Side-chain replacements in a nanobody against a putative pterin-4-alpha-carbinolamine dehydratase

The target, a putative bacterial pterin-4-alpha-carbinolamine dehydratase: MPTILTQADIQQVLGELKGWAWERDALEKTYRFGSFREAMSFMVRAAFEAEALNHHPEWANVYDRVTVRLATHDAGGKVTAKDVELARRFEKISWVG

The starting binder, a nanobody (VHH): EVQLVESGGGLVQPGGSLRLSCAASGSISGINVMAWYRQAPGKGRELVAGITNIGLTLYADSVKGRFTISRDNAKNTLYLQMNSLRPEDTAVYYCAFLNLATRGVPLSFYWGQGTLVTVSS

Backbone model:
Amino acid sequence: MPTILTQADIQQVLGELKGWAWERDALEKTYRFGSFREAMSFMVRAAFEAEALNHHPEWANVYDRVTVRLATHDAGGKVTAKDVELARRFEKISWVG
Amino acid sequence: EVQLVESGGGLVQPGGSLRLSCAASGSISGINVMAWYRQAPGKGRELVAGITNIGLTLYADSVKGRFTISRDNAKNTLYLQMNSLRPEDTAVYYCAFLNLATRGVPLSFYWGQGTLVTVSS
Repeated sequence: MPTILTQADIQQVLGELKGWAWERDALEKTYRFGSFREAMSFMVRAAFEAEALNHHPEWANVYDRVTVRLATHDAGGKVTAKDVELARRFEKISWVG
Repeated sequence: EVQLVESGGGLVQPGGSLRLSCAASGSISGINVMAWYRQAPGKGRELVAGITNIGLTLYADSVKGRFTISRDNAKNTLYLQMNSLRPEDTAVYYCAFLNLATRGVPLSFYWGQGTLVTVSS
């Protein structure tokens, strides 16, 4: 059973992860890009990172924006280390257009 | 629900070429990605190349310039043209389908059964 992060753990992580928030037991961020094509390029790369961790986000795309929600289903829909690692990977994705 | 069937694997000499195909069937809609992964003996599965139905492509650095990914959207068929093959390209190659979720549709991953490519002298 994956370890659920405490409120203190999450607050420390949020200090590192710019633009991420803890909302309704999940980590959330809305990414804004310069175009639809850039938003899609991010989603493609992020999907491959999610597959590499076998840990998949909930997300929605509206034109140049991607809203991401990370939580762990088998931890009661709460935040675990997998969610944090995936968020970190998403922050490292470089856009080439 | 999506089903994927790969074909085209085989034995080839270094420097040779192969073309892989993957036929996708089932409920295919929205913006999606088809991709090739590979898994060499004793190693993890790694991304080789991906292509969206809207024209975005990406390649692993190790295959860039040698492999070309393409798809026929009307037939839902994915291709990988592999040129200048090397022994380190030896692996089971897997087709993958990724539904890039839009509002209200979760991310979905589907895998084929794999096709073996052996590059040997």

The site has two parts. One is a largely hydrophobic helical face, running from target Phe36 and Met40 through Val44, Ala47 and Phe48 to Glu51. The binder's CDR1 and CDR2 cover the Phe36 end, and its Val33, Ala35, Tyr37, Leu47 and Leu58 gather around target Phe48. The other part comprises target His56 and Pro57 in a loop and Trp59 on the following strand, which CDR3 reaches with Leu107.

Numbering is sequential along each chain and follows no antibody scheme. All structures and binding outcomes here are computed, not measured. Each variant is built on the running best, initially the starting binder.

1. With Leu98→Phe/Pro106→Gln/Phe109→Val in place in CDR3, predicted binding is stronger than for the starting binder. Leu98 only grazes target Ala47, whereas Phe98 lies against Ala47, Phe48 and Glu51. Gln106 rests on target His56 and hydrogen-bonds to its backbone, where proline has no steady contact. Val109 keeps target Glu51 but gives up Ala47. Elsewhere, binder Gly104 gains a main-chain hydrogen bond with target Trp59, and binder Leu100 leaves target Met43. Fuller packing and new hydrogen bonds plausibly both help, though their shares cannot be separated. This variant becomes the running best.

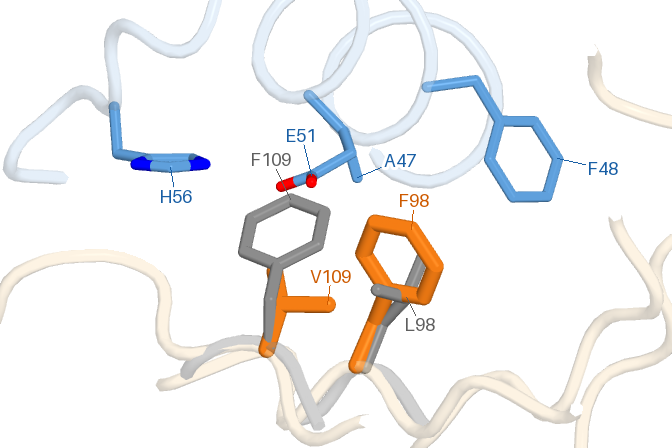
Leu98→Phe and Phe109→Val, with old side chains in gray, new ones in orange, and target Ala47, Phe48, Glu51 and His56 in blue. Dashes in these pictures mark polar contacts in a single prediction; only those that persist from model to model count as bonds in the text.

2. When Phe98→Ile/Leu100→Trp is introduced, predicted binding is greatly weakened. The complex cannot be modelled reliably, so there are no new contacts to inspect. Isoleucine removes the ring lying on the helix, and tryptophan may be too large where Leu100 skims target Met43, Val44, Ala47 and Trp59. Either could be responsible.

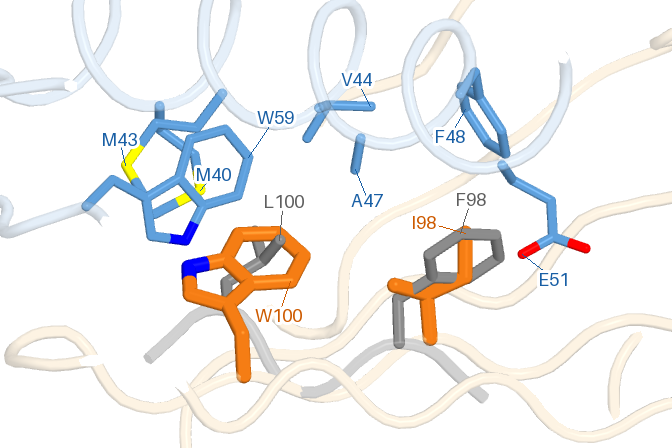
Phe98→Ile and Leu100→Trp, with target Met43, Val44, Ala47, Phe48 and Trp59.

3. In this binder, Leu58→Glu/Phe98→Met reduces predicted binding. In CDR2, the new glutamate keeps leucine's contacts with target Arg45 and Phe48 and adds a salt bridge to Arg45. Met98 holds target Phe48 and Glu51 but loses Ala47. The salt bridge apparently does not make up for the lost ring, the placement of a charge beside Phe48, or both.

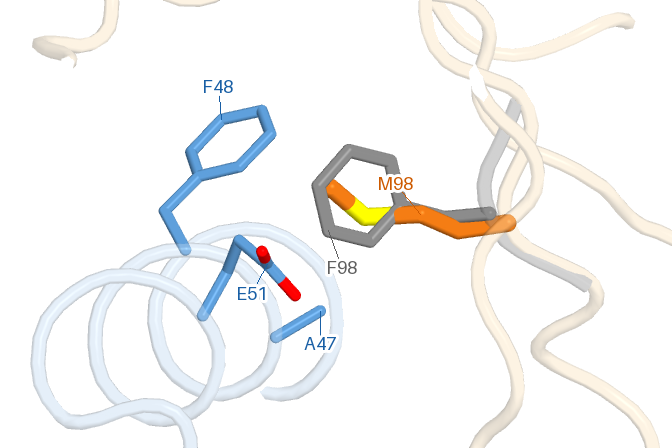
Phe98→Met, with target Ala47, Phe48 and Glu51.

4. The binder receives Phe98→Asn/Leu107→Phe, and the computed outcome is a steep decline. No dependable binding mode emerges. Asparagine puts a small polar amide where the ring covers target Ala47 and Phe48, while phenylalanine may crowd the space Leu107 occupies among target Ala47, His56, Pro57 and Trp59.

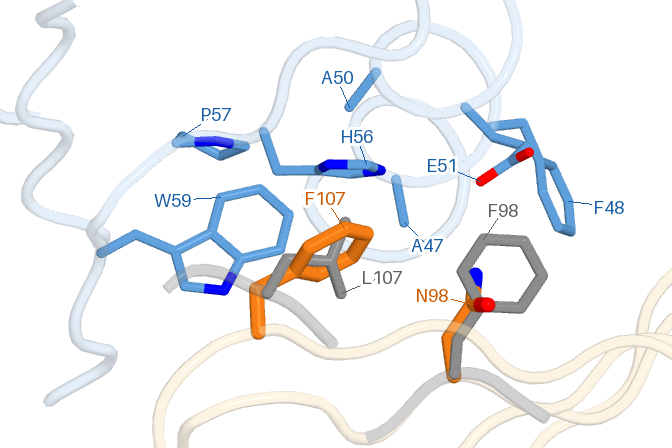
Phe98→Asn and Leu107→Phe, with target Ala47, Phe48, His56, Pro57 and Trp59.

5. The predicted affinity conferred by Leu107→Tyr trails that of the running best. Tyrosine hydrogen-bonds to target Glu51 and still meets His56 and Trp59, but loses leucine's packing against Ala47 and Pro57 and its main-chain bond to Pro57. Binder Gly104 loses its bond to target Trp59, and binder Gln106 and Val109 lose packing, although Leu100 gains target Met43 and Val44. Accommodating the ring seems to unsettle the surrounding CDR3.

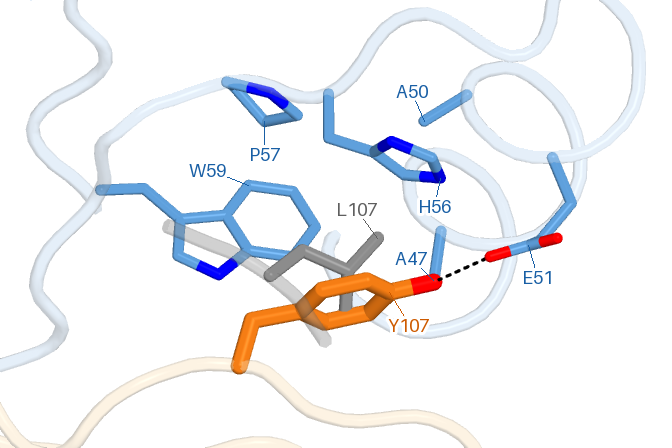
Leu107→Tyr, with target Ala47, Glu51, His56, Pro57 and Trp59.

6. According to the model, Val33→Ile/Gly50→Pro/Phe98→Tyr sharply decreases binding. The variant cannot be placed with confidence. In the running best all three positions border target Phe48, with Val33 of CDR1 also touching target Val44 and Gly50 of CDR2 making only slight contact. Extra bulk around Phe48 or backbone strain from proline could explain the loss, but no single replacement can be blamed.

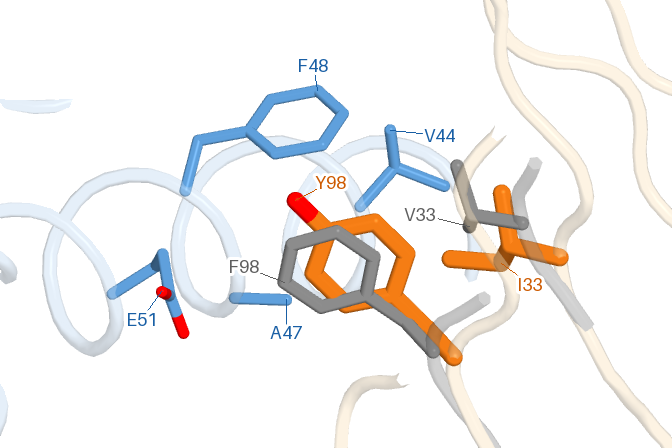
Val33→Ile and Phe98→Tyr, with target Val44, Ala47, Phe48 and Glu51.

7. With Phe98→Leu/Arg103→Gly/Leu107→Asn in place, modelled binding is weaker than for the running best. Leu98 reaches target Ala47 and Phe48 but not Glu51. Gly103 makes a main-chain bond with target Trp59, which arginine only brushes, while Asn107 retains only target Ala47. The whole binder shifts: its Val33 and Leu47 leave target Phe48 as its Tyr37 arrives there. Losing the hydrophobic anchor at 107 may contribute to this movement.

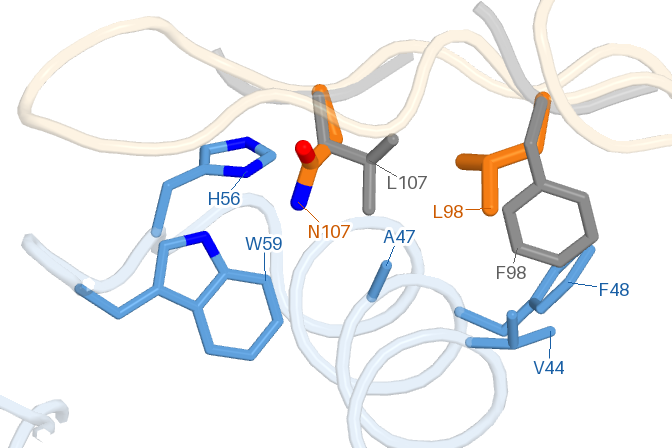
Phe98→Leu and Leu107→Asn, with the old binder superposed on the new pose, beside target Val44, Ala47, Phe48, His56 and Trp59.

8. When Val105→Leu/Leu107→Met is introduced, predicted binding improves. Leu105 forms a main-chain bond with target Trp59, where valine makes only glancing contact. Met107 no longer packs against target Pro57, but keeps the main-chain bond to it and the packing with Ala47, His56 and Trp59, and adds a backbone hydrogen bond to His56. Flexible methionine may let CDR3 settle more closely, though either replacement could supply the gain. Both are carried forward in the new running best.

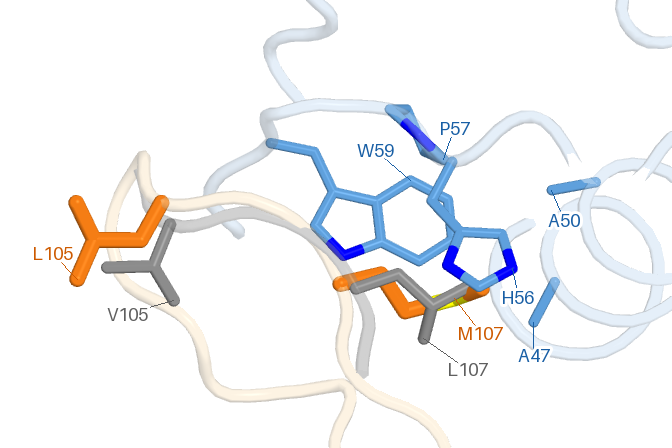
Val105→Leu and Leu107→Met, with target Ala47, Ala50, His56, Pro57 and Trp59.

9. In this binder, Phe98→Met/Thr102→Ser greatly reduces predicted binding. Met98 again misses target Ala47, and binder Met107 loses its backbone bond to target His56. Serine, like threonine, hardly touches target Trp59. The parallel with variant 3 casts suspicion on methionine at 98, but neither variant tests it alone.

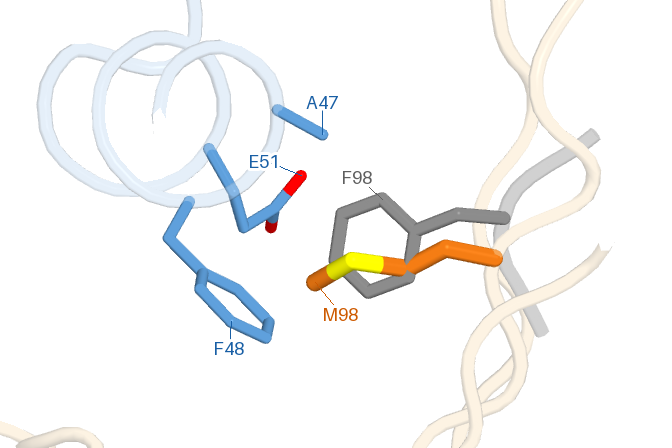
Phe98→Met beside target Ala47, Phe48 and Glu51.

10. The replacements Thr102→Pro/Met107→Pro are made, and the computed outcome is a large decline. Pro102 gains a main-chain bond with target Asn61, but Pro107 has no lasting contact, giving up target Ala47, His56, Pro57 and Trp59. Proline lacks both methionine's reach and an amide hydrogen, making 107 the likelier source of the loss.

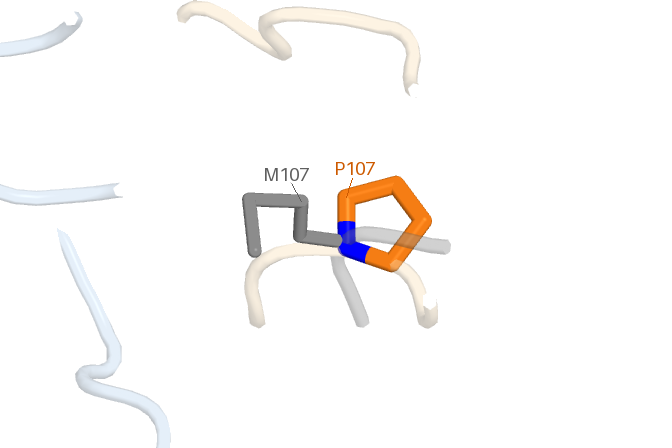
Met107→Pro, with the old binder superposed on the new pose and no target residue near enough to draw.

11. The expected affinity with Gly104→Arg falls below that of the running best. Arginine preserves the main-chain bond with target Trp59 and adds packing against Ala60, while target Phe36 trades binder Ile31 for Ile54. These contacts do not explain the decline; the loop may prefer glycine's conformational freedom.

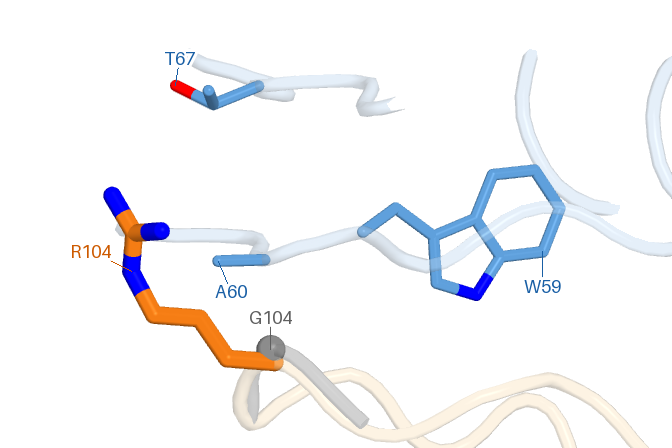
Gly104→Arg, with target Trp59, Ala60 and Thr67.

12. According to the model, Met107→Trp decreases binding substantially. The indole touches more of the target, adding Ala50 and packing against Pro57, and binder Leu105 gains target Glu58. However, position 107 loses its backbone bonds to target His56 and Pro57, and binder Gln106 loses its hold on His56. As with tyrosine, a large ring appears to cost the loop its hydrogen bonds.

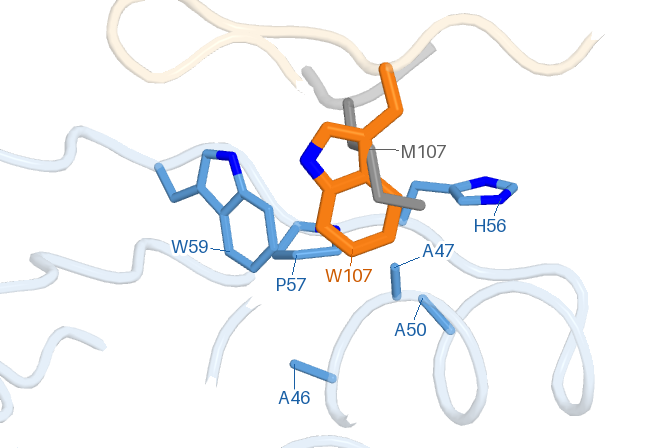
Met107→Trp, with target Ala47, Ala50, His56, Pro57 and Trp59.

13. With Val33→Pro in place, predicted binding is far weaker than for the running best. No trustworthy complex results. Valine sits against target Val44 and Phe48, and proline probably disturbs that packing or the binder's own backbone where CDR1 enters a strand.

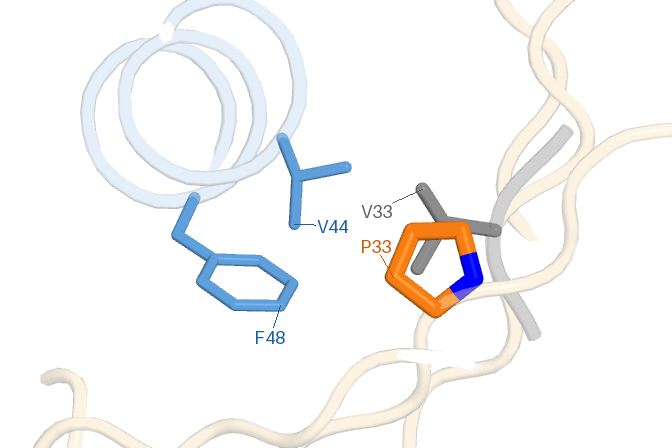
Val33→Pro, with target Val44 and Phe48.

14. When Ala101→Asn is introduced, computed binding improves. Alanine has no persistent target contact and asparagine merely brushes target Trp59, so direct contacts hardly account for the gain. An effect on the shape of CDR3 is possible. Asn101 joins the running best.

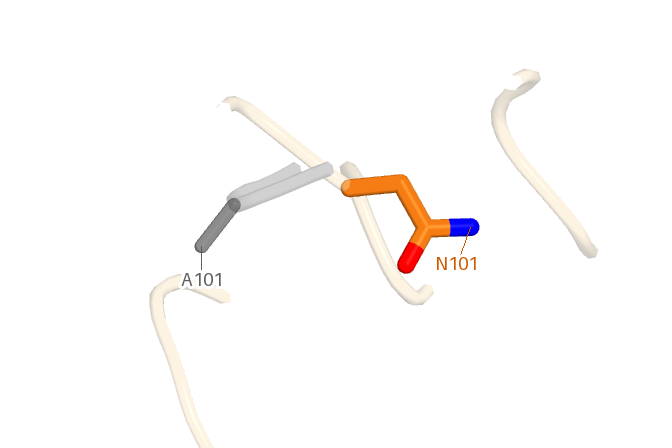
Ala101→Asn, with no target residue near enough to draw.

15. In this binder, Val109→Thr markedly reduces predicted binding. Valine lies against target Glu51 and His56 in the running best; threonine keeps Glu51 and hydrogen-bonds to it, but leaves His56. Binder Phe98 loses target Ala47, binder Met107 its backbone bond to target His56, and binder Ile31 target Met40, while binder Thr52 gains target Val44. Since the two side chains are similar in size, the hydroxyl may be drawing the interface into a poorer arrangement.

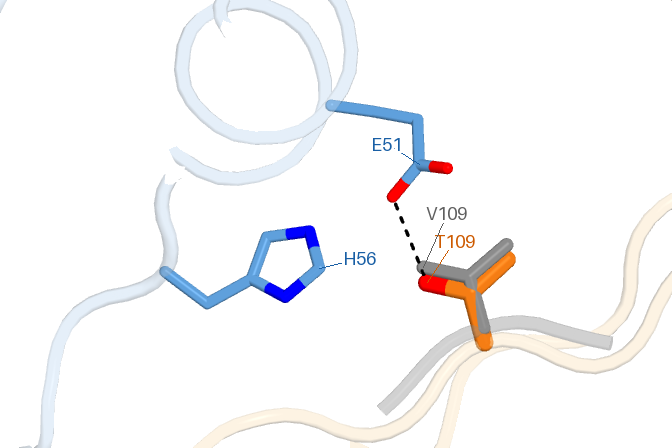
Val109→Thr, with target Glu51 and His56.

16. The binder receives Leu100→Ile/Gln106→Gly, and the predicted outcome is a severe decline. Leu100, which by now packs against target Trp59 and makes a backbone bond to it, gives way to an isoleucine on target Met43. Gly106 exchanges glutamine's grip on target His56 for backbone bonds with Pro57 and Trp59. Binder Asn101 also bonds to target Trp59, but binder Met107 loses its bonds to target His56 and Pro57. The rearranged network appears a poor substitute.

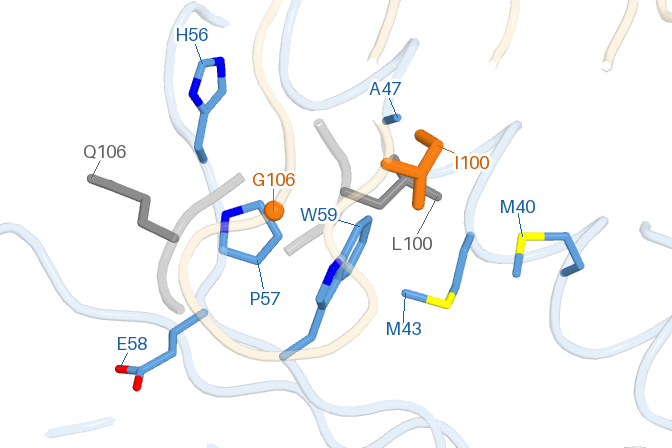
Leu100→Ile and Gln106→Gly, with target Met43, His56, Pro57 and Trp59.

17. The modelled affinity conferred by Ile31→Tyr/Phe98→Tyr/Asn101→Ser lags far behind that of the running best. The binder's position is too uncertain to assign contacts. The replacements enlarge a CDR1 residue resting on target Met40, add a hydroxyl to the ring on target Ala47 and Phe48, and remove the favorable asparagine. Tyr98 is shared with variant 6, but is isolated in neither.

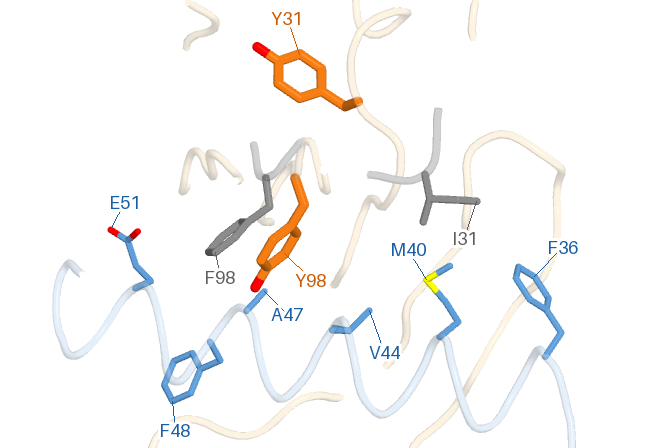
Ile31→Tyr and Phe98→Tyr, with target Phe36, Met40, Ala47, Phe48 and Glu51.

18. According to the model, Leu100→Met/Met107→Trp greatly decreases binding. No reliable arrangement is found. Both original residues pack against target Trp59. Trp107 is already damaging alone in variant 12 and may explain much of this result, leaving the role of Met100 unresolved.

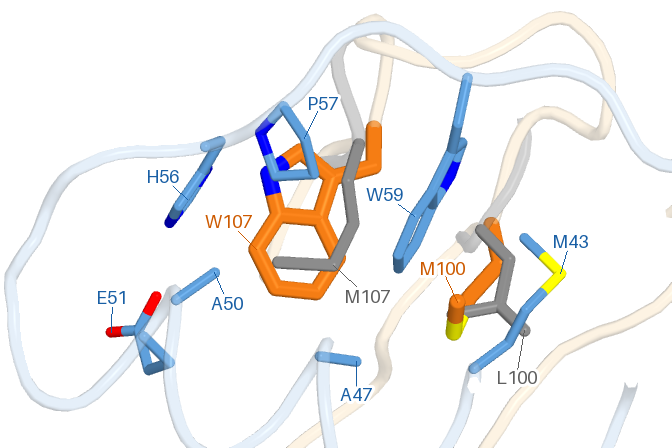
Leu100→Met and Met107→Trp, superposed on the earlier design's pose, with target Met43, Ala47, His56 and Trp59.

19. With Gln106→Pro in place, predicted binding is much weaker than for the running best. The model gives no convincing complex. Proline removes the side chain that lies on target His56 and bonds to its backbone, and it constrains the loop. The starting binder accommodates Pro106, so the severity probably depends on the remodelled CDR3 around it.

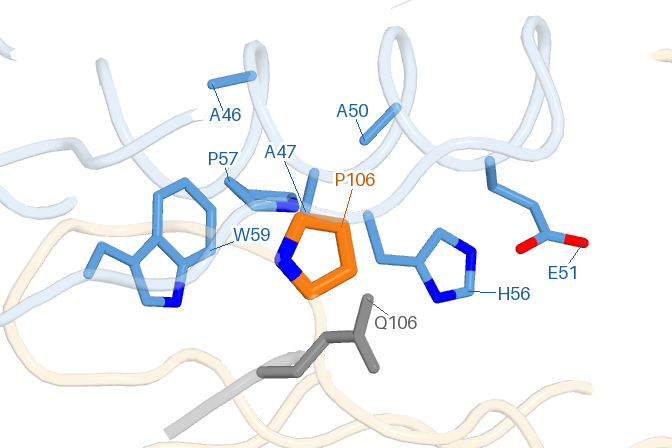
Gln106→Pro, superposed on the earlier design's pose, with target Glu51, His56, Pro57 and Trp59.

The overall best is variant 14, which carries Leu98→Phe/Ala101→Asn/Val105→Leu/Pro106→Gln/Leu107→Met/Phe109→Val, all in CDR3. Its interface is modelled with confidence, and its predicted binding is far stronger than that of the starting binder.

Its sequence: EVQLVESGGGLVQPGGSLRLSCAASGSISGINVMAWYRQAPGKGRELVAGITNIGLTLYADSVKGRFTISRDNAKNTLYLQMNSLRPEDTAVYYCAFFNLNTRGLQMSVYWGQGTLVTVSS

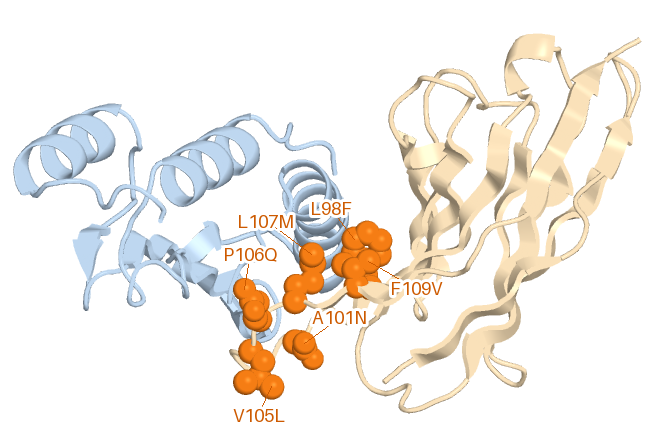
The final complex, with the target in pale blue, the binder in pale orange and side chains that differ from the start as orange spheres.

On the target's helical face, the predictions favor hydrophobic cover. Binder Ile31, Ile54 and Leu56 surround target Met40, while binder Val33, Ala35, Leu47, Leu58 and Phe98 enclose target Phe48. Phenylalanine looks best suited to 98, spanning target Ala47, Phe48 and Glu51, although every alternative comes with other replacements. Binder Val109 and Trp111 meet target Glu51, and nonpolar valine is much preferred to threonine at 109.

Along target His56 to Asn61, the predictions favor a CDR3 held by backbone hydrogen bonds, made by binder Leu100, Thr102, Gly104 and Met107. The preferred residues are asparagine at 101, glycine at 104, glutamine at 106 and a flexible, nonaromatic hydrophobic residue at 107. The predictions argue against aromatic rings at 107 and proline at 33, 106 or probably 107. They also give no reason to pursue a new polar contact with target Glu51 or Arg45 at the expense of existing packing and backbone bonds.